# Side-chain replacements in an antibody Fv against VPS28-1

The target is vacuolar protein sorting-associated protein 28 homolog 1 (VPS28-1) from Arabidopsis thaliana.

Target sequence: MEVKLWNDKREREMYENFAELYAIIKATEKLEKAYIRDLISPSEYETECQKLIVHFKTLSASLKDMVPNIERFAETYKMDCSAAVYRLVTSGVPATVEHRAAASASTSSSASVVAECVQNFITSMDSLKLNMVAVDQVYPLLSDLSASLNKLSILPPDFEGKIKMKEWLLRLSKMGASDELTEQQARQLHFDLESSYNSFMAALPNAGN

Starting Fv, with heavy (HC) and light (LC) chains each numbered sequentially: VH: QVQLVQSGAEVKKPGASVKVSCKASGYTFTTYGINWVRQAPGQGLEWMGWISAYNGYTDYAQKVQGRVTMTADTSTSTAYMDLRSLRSDDTAVYYCARDRGFLPYYGMDVWGQGTTVTVSS VL: DIVMTQTPLSLSVTPGQPASISCKSSQSLLHSDGKTYLYWYLQKPGQPPQLLIYEVSNRFSGVPDRFSGSGSGTDFTLKISRVEAEDVGIYYCMQSIKLPLTFGQGTKVEIK

Structure prediction before any mutation:
Amino acid sequence: MEVKLWNDKREREMYENFAELYAIIKATEKLEKAYIRDLISPSEYETECQKLIVHFKTLSASLKDMVPNIERFAETYKMDCSAAVYRLVTSGVPATVEHRAAASASTSSSASVVAECVQNFITSMDSLKLNMVAVDQVYPLLSDLSASLNKLSILPPDFEGKIKMKEWLLRLSKMGASDELTEQQARQLHFDLESSYNSFMAALPNAGN
Amino acid sequence: QVQLVQSGAEVKKPGASVKVSCKASGYTFTTYGINWVRQAPGQGLEWMGWISAYNGYTDYAQKVQGRVTMTADTSTSTAYMDLRSLRSDDTAVYYCARDRGFLPYYGMDVWGQGTTVTVSS
Amino acid sequence: DIVMTQTPLSLSVTPGQPASISCKSSQSLLHSDGKTYLYWYLQKPGQPPQLLIYEVSNRFSGVPDRFSGSGSGTDFTLKISRVEAEDVGIYYCMQSIKLPLTFGQGTKVEIK
């Protein structure tokens, strides 16, 4: 027999979001532990961690009035999930990505902007792999990426990623919000993102070049 | 109308137990925690503990640890506080109070009317 | 446990005059999230407590603007710019930086 724990759609959504927040924090802790113990490959880890981070950001935004501090949530419920809390709240990127960004950054202010750029690249590429191809899903991702690239002064003004993302943003702005990228367009955008990401990483200062 | 309605006054002898109820209405019971706060005659406020109405997780003040059990029944939107091995210094008004958030840190915005518990030999 | 100390413990005020209540904590109430977890409650005669001020200085819904809170770190103040007859009662500060939640001793405000 199913017990009804809510009286309307809004209450149901809040209850389900709390349960899902708890689950995401737990799943992220298990994933971080598996990665540290070499039980999962770096590429598998990075993919799964990014999915959890994207989902976490959506949930935490919808719950911010009720759970404004995720660290206190995890602490109060004694979740013992310090690695997950660091990953989801403090870092915002997979450990593999964080290590690459740290190795590539020069100083503290540059490191912060580099980390933002990396996060936006990864979020955009992973969202496309998850088949998020509607204009109203893709446009904000590319807009955030373009904005973060423009903050980073070590990139040349004609950096491939800046040019390509501006071209895509113009193309999307001429489409309807609910229109979807064709399969060809999605593949091309994914390729352009990966090419730009590789060029971005190559453009950063790096001792192990 | 967000409301917390508590059970009636109780007179008990030392060594007995008391169970105070706190029925919530006008909001989603499972999304807010419930604090229990008591006030001895002529004295200030003393926090006794907190319960998550979501999953029944609790935190108790050390002074009452081992003698108190807080529970929540989501099917009736009712929180309970059971205080055992009563002593004369447990004579107080017992309040339930909802926190403004899911956790017990954001201020108690709705209070029950209070339940007077008198423990006398 | 964090000790909350209120002064004075009793105030007798002529209507229309200001009142000021001090609250001092044994530890900083500033959390790493940038918020300070200090609250003020009023308990009117024969009533349960009611929330006045949350997070040092924010008036709760329906609270008149003659009430103001201020302070930082360990030192906090509640001010009533012009005391009215309806402001009679016992004022409590509370911290929620750590469990257990702890209250000051209370300050009784009376009209003279």

All structures and binding effects described here are computed, not measured.

## Trial 1: LC Ile97Gln

LC Ile97Gln, in CDR-L3, has an essentially neutral predicted effect. Glutamine offers hydrogen bonds that the isoleucine side chain cannot, but neither Fv is placed reliably on the target, leaving no contacts to interpret. The starting design remains the running best.

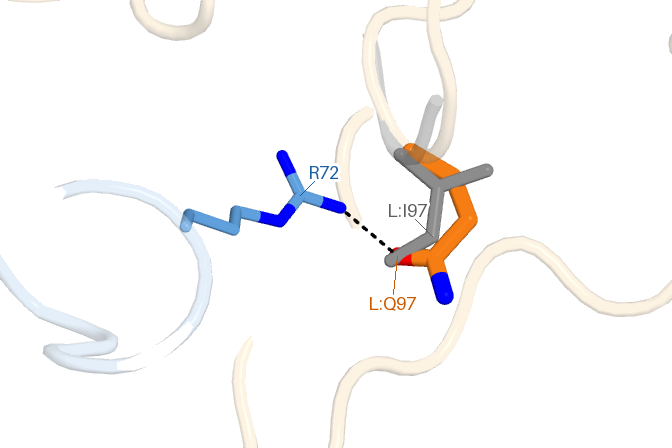
LC Ile97Gln and target Arg72, with the old binder overlaid on the new pose, the old side chain gray, the new one orange and the target blue. Throughout, dashed lines are the polar contacts of just the one model drawn; the discussion ignores those that don't recur across predictions.

## Trial 2: HC Thr31Arg

With HC Thr31Arg in CDR-H1, the Fv is more likely to bind, by the model. A previously uncertain complex takes on a defined arrangement, with the arginine resting against target Met66. Its long aliphatic stem plausibly suits that nonpolar side chain. This design becomes the running best.

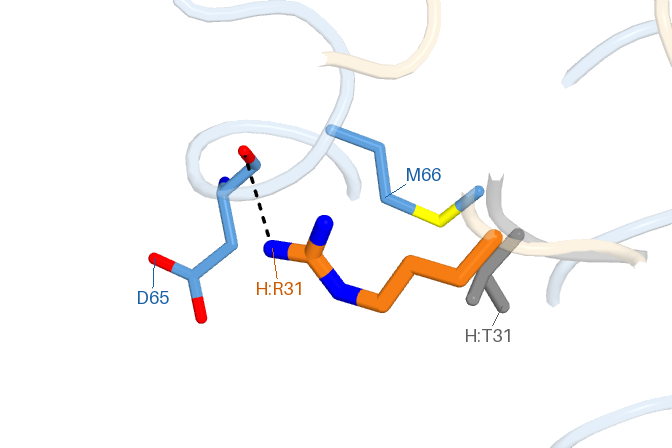
HC Thr31Arg with target Asp65 and Met66, the old binder overlaid on the new pose.

## Trial 3: HC Phe102Tyr

HC Phe102Tyr, in CDR-H3, leaves the modelled interaction about as strong as before. The ring still lies against target Phe18 and Met66, and now also touches and hydrogen-bonds to target Tyr77. HC Tyr54 takes over from HC Arg31 against target Met66, while HC Tyr57 bonds to the backbone of target Thr76. The hydroxyl seems tolerated without net benefit, and phenylalanine stays.

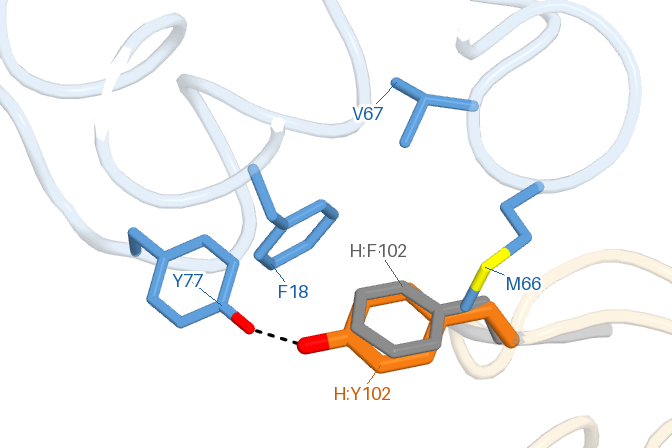
HC Phe102Tyr among target Phe18, Met66, Val67 and Tyr77.

## Trial 4: HC Thr30Met/HC Tyr105Thr

Together, HC Thr30Met in CDR-H1 and HC Tyr105Thr in CDR-H3 are predicted to weaken binding greatly. In the running best, HC Thr30 hydrogen-bonds to target Tyr15, while HC Tyr105 lies against target Arg72 and Thr76 and bonds to the latter. The variant has no dependable placement. Methionine lacks a hydroxyl and threonine lacks tyrosine's reach, so either replacement could be responsible. Both are dropped.

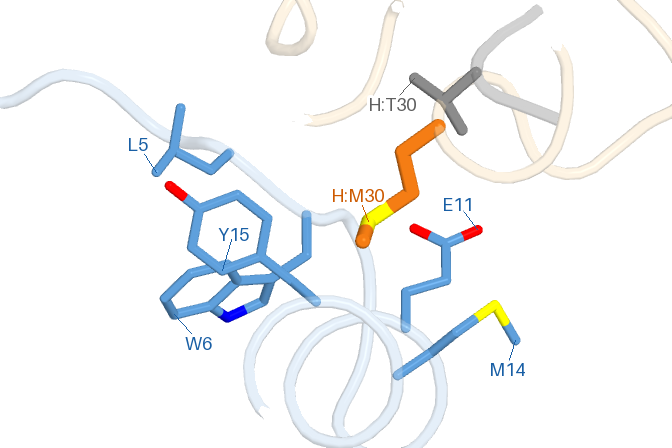
HC Thr30Met with target Leu5, Trp6, Glu11, Met14 and Tyr15.

## Trial 5: HC Asn55Glu/LC Ser32Arg

On combining HC Asn55Glu in CDR-H2 with LC Ser32Arg in CDR-L1, the modelled interface improves. The longer glutamate preserves asparagine's hydrogen bond to target Tyr77 and adds packing against it. The arginine turns serine's hydrogen bond with target Glu71 into a salt bridge. Either could help, and both enter the running best.

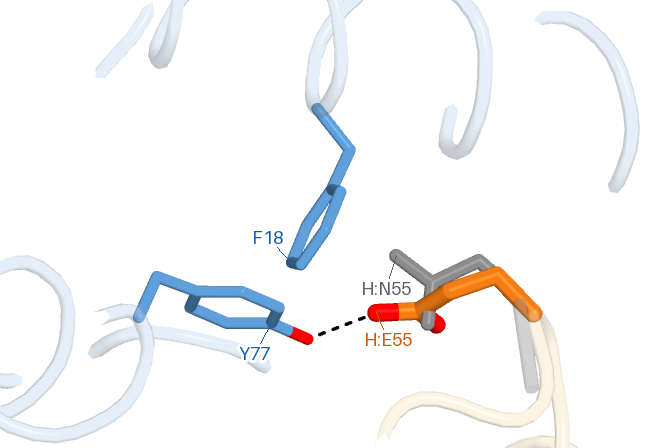
HC Asn55Glu beside target Phe18 and Tyr77.

## Trial 6: HC Phe102Leu/LC Tyr37Arg

For HC Phe102Leu with LC Tyr37Arg in CDR-L1, the predicted effect is strongly negative. Beforehand, the phenylalanine covers target Phe18 and Met66, and the tyrosine only grazes target Asn69 and Arg72. Afterwards, the Fv's position is uncertain. Loss of aromatic packing or a new positive charge near target Arg72 might explain this, but the trial cannot separate them. Neither is kept.

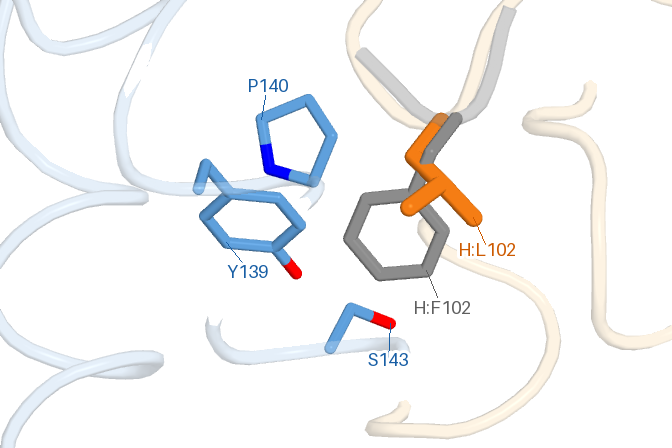
HC Phe102Leu with target Tyr139, Pro140 and Ser143, the old binder overlaid on the new pose.

## Trial 7: HC Tyr54Trp

HC Tyr54Trp, in CDR-H2, leaves the Fv about as likely to bind, by the model. The larger ring extends the contact with target Tyr15 to Phe18. Elsewhere, LC Arg32 gains a salt bridge with target Glu75, LC Ser28 meets target Lys174, and LC Ser72 bonds to the backbone of target Ser173. The contacts do not explain why these additions bring no gain. The running best is unchanged.

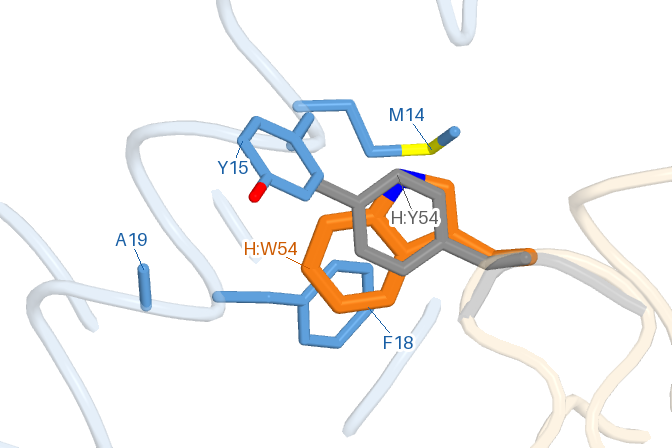
HC Tyr54Trp with target Met14, Tyr15, Phe18 and Ala19, the old binder overlaid on the new pose.

## Trial 8: HC Tyr54Leu/LC Arg32Ser

When HC Tyr54Leu accompanies the reversion LC Arg32Ser, the modelled interaction gets stronger. Whereas tyrosine meets only target Tyr15, leucine nestles among target Trp6, Met14, Tyr15 and Phe18, and its backbone hydrogen-bonds to target Lys4. HC Glu55 also reaches target Phe18, and LC Ser32 resumes hydrogen bonding to target Glu71 in place of the salt bridge. A compact aliphatic group may fit this hydrophobic patch better, although its effect is not isolated. Both replacements are carried forward.

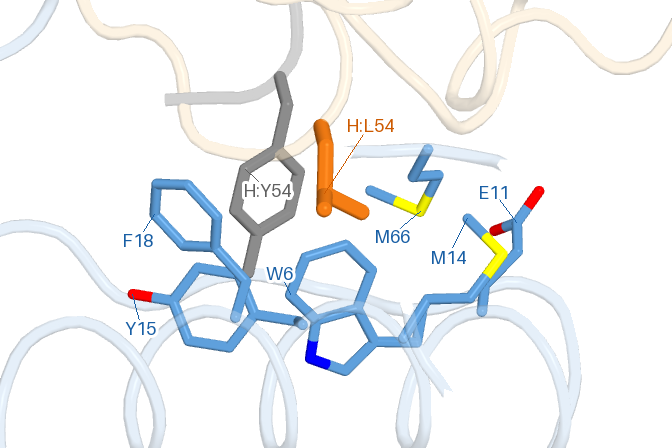
HC Tyr54Leu among target Trp6, Glu11, Met14, Tyr15, Phe18 and Met66.

## Trial 9: HC Thr30Arg/HC Gly56Lys

HC Thr30Arg, paired with HC Gly56Lys in CDR-H2, is predicted to leave binding much the same. Arginine presses against target Glu11 and Met14, which threonine only brushes, but approaches the like-charged target Arg10. Lysine, like glycine, makes only glancing contact around target Lys4. HC Thr74 gains hydrogen bonds to target Asn7 and Glu11, while HC Arg31 leaves target Met14. Repulsion may offset the added contact, and the pair is set aside.

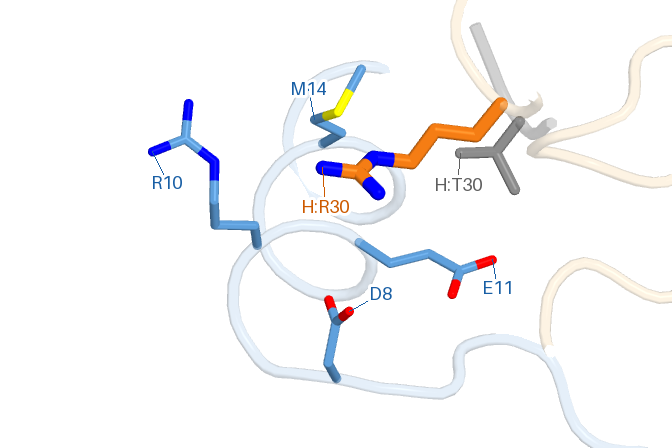
HC Thr30Arg with target Asp8, Arg10, Glu11 and Met14.

## Trial 10: HC Thr30Lys/HC Gly56Lys/LC Asn58Asp

With HC Thr30Lys, HC Gly56Lys and the CDR-L2 replacement LC Asn58Asp, the modelled interface holds roughly steady. HC Lys30 forms a salt bridge with target Glu11, whereas the other new side chains find no lasting partner. LC Asp33 gains packing against target Asn69, but HC Arg31 and HC Leu54 lose target Met14, perhaps cancelling any electrostatic benefit. None is retained.

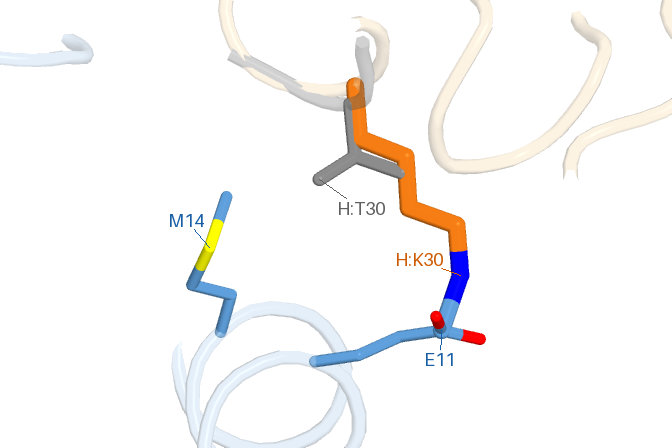
HC Thr30Lys beside target Glu11 and Met14.

## Trial 11: LC Ile97Gln

Tried on the present running best, LC Ile97Gln is predicted to strengthen binding and is kept. The backbone hydrogen bond to target Arg72 persists, and the amide side chain now bonds to that residue as well. LC Tyr37 also settles against target Arg72, though HC Arg31 loses target Met14. The contrast with trial 1 suggests that this polar group helps only once the rest of the interface holds it beside a partner.

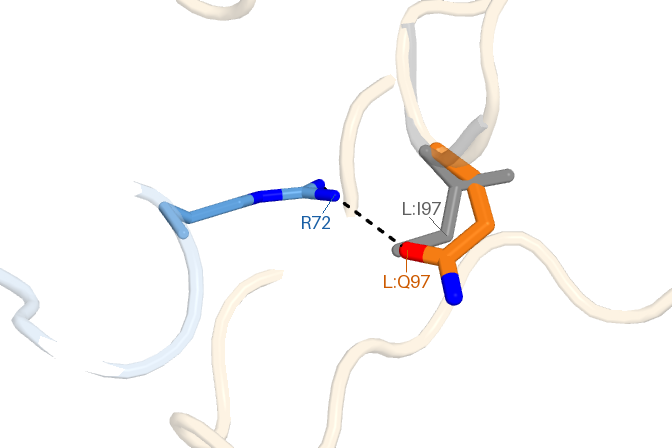
LC Ile97Gln beside target Arg72.

## Trial 12: HC Thr30Arg/HC Gly101Asn

HC Thr30Arg, now with HC Gly101Asn in CDR-H3, has a positive predicted effect. Arginine retains threonine's packing against target Glu11 and adds a salt bridge. Asparagine hydrogen-bonds to the backbone of target Asp65, where glycine has no stable contact. HC Arg31 also bonds to that backbone and HC Phe102 reaches target Tyr77, while HC Leu54 loses target Met14 and HC Thr74 loses target Asn7.

The new polar contacts plausibly outweigh these losses. Because the arginine has a different companion in trial 9, neither replacement is isolated. Both join the running best.

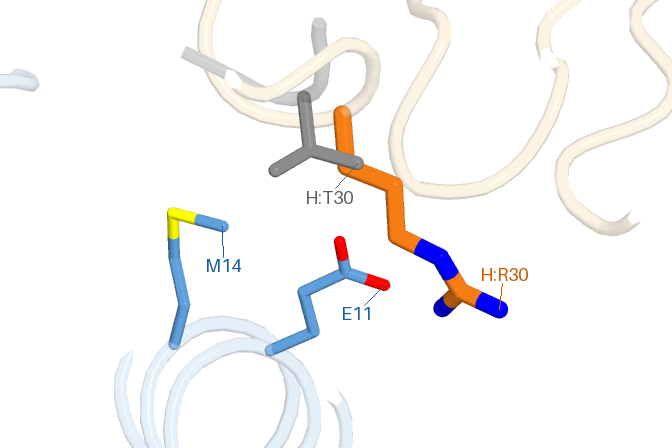
HC Thr30Arg beside target Glu11 and Met14.

## Trial 13: HC Arg31Thr/HC Asn101Gly/LC Gln97Ile

Under the reversions HC Arg31Thr/HC Asn101Gly/LC Gln97Ile, the modelled interface deteriorates. The hydrogen bonds to the target Asp65 backbone vanish, as does the side-chain bond to target Arg72. HC Arg30 loses its salt bridge and nears target Arg10, and packing around target Phe18 and Tyr77 thins. HC Thr31 still meets target Met66 and contact with target Met14 grows, apparently without compensating. The running best stands.

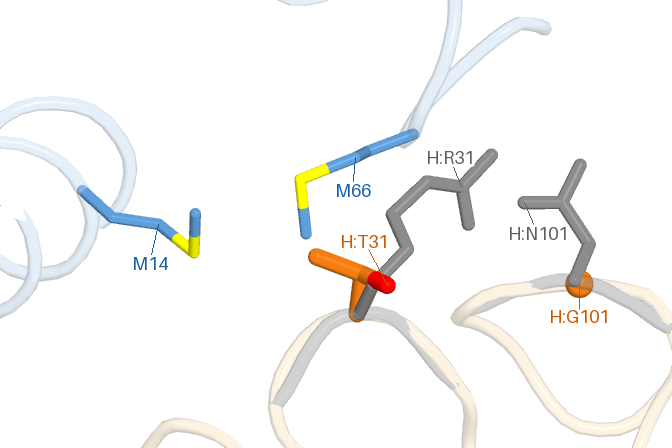
HC Arg31Thr/HC Asn101Gly with target Met14 and Met66, the old binder overlaid on the new pose.

## Trial 14: HC Phe102Ile

HC Phe102Ile makes little difference to predicted binding. Isoleucine holds target Phe18 and Met66 but not Tyr77. The HC Arg30 salt bridge and HC Arg31 hydrogen bond lapse, while HC Thr28, Leu54 and Asn101 gain packing against target Glu11, Met14 and Met66, respectively. In this setting, hydrophobic bulk seems sufficient without a ring. Phenylalanine remains in the running best.

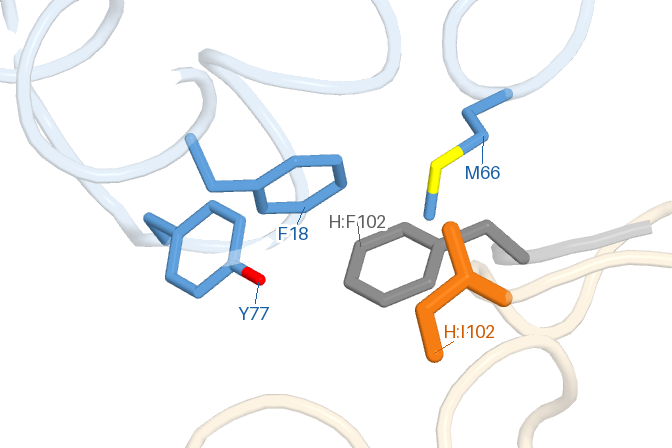
HC Phe102Ile among target Phe18, Met66 and Tyr77.

## Trial 15: LC Ser32Arg

Made alone, LC Ser32Arg has a roughly neutral predicted effect. A salt bridge again replaces the hydrogen bond to target Glu71, and HC Thr28 and Leu54 gain contact with target Glu11 and Met14, respectively. The cost of desolvating the charges may cancel their attraction. This hints that the HC replacements drive the gains in trials 5 and 8, although the backgrounds differ. Serine stays.

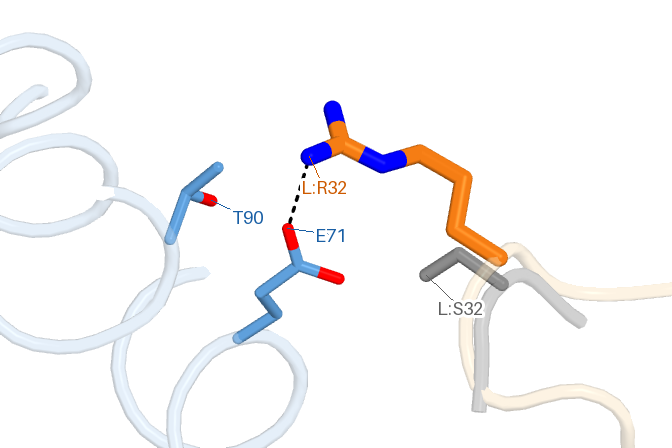
LC Ser32Arg with target Glu71 and Thr90.

## Trial 16: HC Arg30Lys/HC Asn101Lys/LC Gln97Ile

With HC Arg30Lys/HC Asn101Lys/LC Gln97Ile, the Fv is far less likely to bind, by the model. The outgoing residues engage target Glu11, the Asp65 backbone and Arg72, whereas the variant cannot be positioned reliably. Lysine may be too long to take asparagine's place in CDR-H3, and isoleucine lacks glutamine's amide, but no single cause is established. All are discarded.

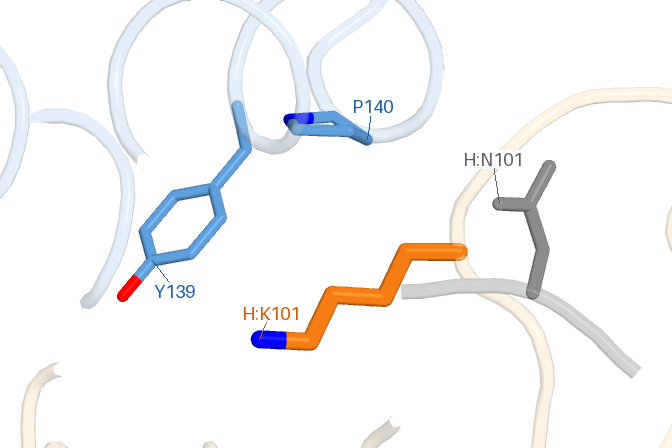
HC Asn101Lys with target Tyr139 and Pro140, the old binder overlaid on the new pose.

## HC Thr30Arg/Thr31Arg/Tyr54Leu/Asn55Glu/Gly101Asn with LC Ile97Gln

The best design overall comes from trial 12. Its interface is modelled with confidence, and it is predicted to be far more likely to bind than the starting Fv.

Final sequences: VH: QVQLVQSGAEVKKPGASVKVSCKASGYTFRRYGINWVRQAPGQGLEWMGWISALEGYTDYAQKVQGRVTMTADTSTSTAYMDLRSLRSDDTAVYYCARDRNFLPYYGMDVWGQGTTVTVSS VL: DIVMTQTPLSLSVTPGQPASISCKSSQSLLHSDGKTYLYWYLQKPGQPPQLLIYEVSNRFSGVPDRFSGSGSGTDFTLKISRVEAEDVGIYYCMQSQKLPLTFGQGTKVEIK

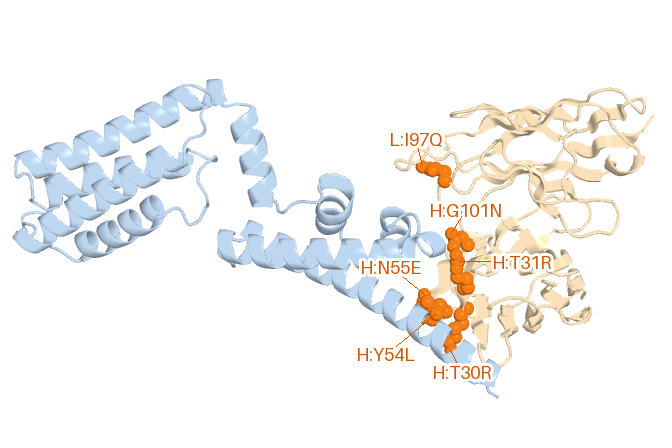
The final complex, with the target pale blue, the binder pale orange and side chains that differ from the start as orange spheres.

The predictions favor a hydrophobic center laid across the target's helices. HC position 102 suits a bulky, largely nonpolar residue against target Phe18 and Met66, with phenylalanine, tyrosine and isoleucine faring similarly. Leucine appears to suit HC position 54, against target Tyr15 and Phe18, beside HC Glu55 bonding to target Tyr77. HC Tyr105 engages target Arg72 and Thr76. HC Trp50, Tyr57, Leu103 and Tyr106 extend the packing and HC Asp59 pairs with target Lys78, though these positions are untested.

Around this center, the predictions favor polar side chains with definite partners: HC Arg30 at target Glu11, HC Arg31 and Asn101 at the target Asp65 backbone, and LC Gln97 at target Arg72. Serine suffices at LC position 32, opposite target Glu71.

Tryptophan at HC position 54 and added charges without partners show no predicted advantage. The combinations to avoid are those that remove several hydrogen-bonding side chains at once, or that exchange HC Phe102 and LC Tyr37 together for leucine and arginine.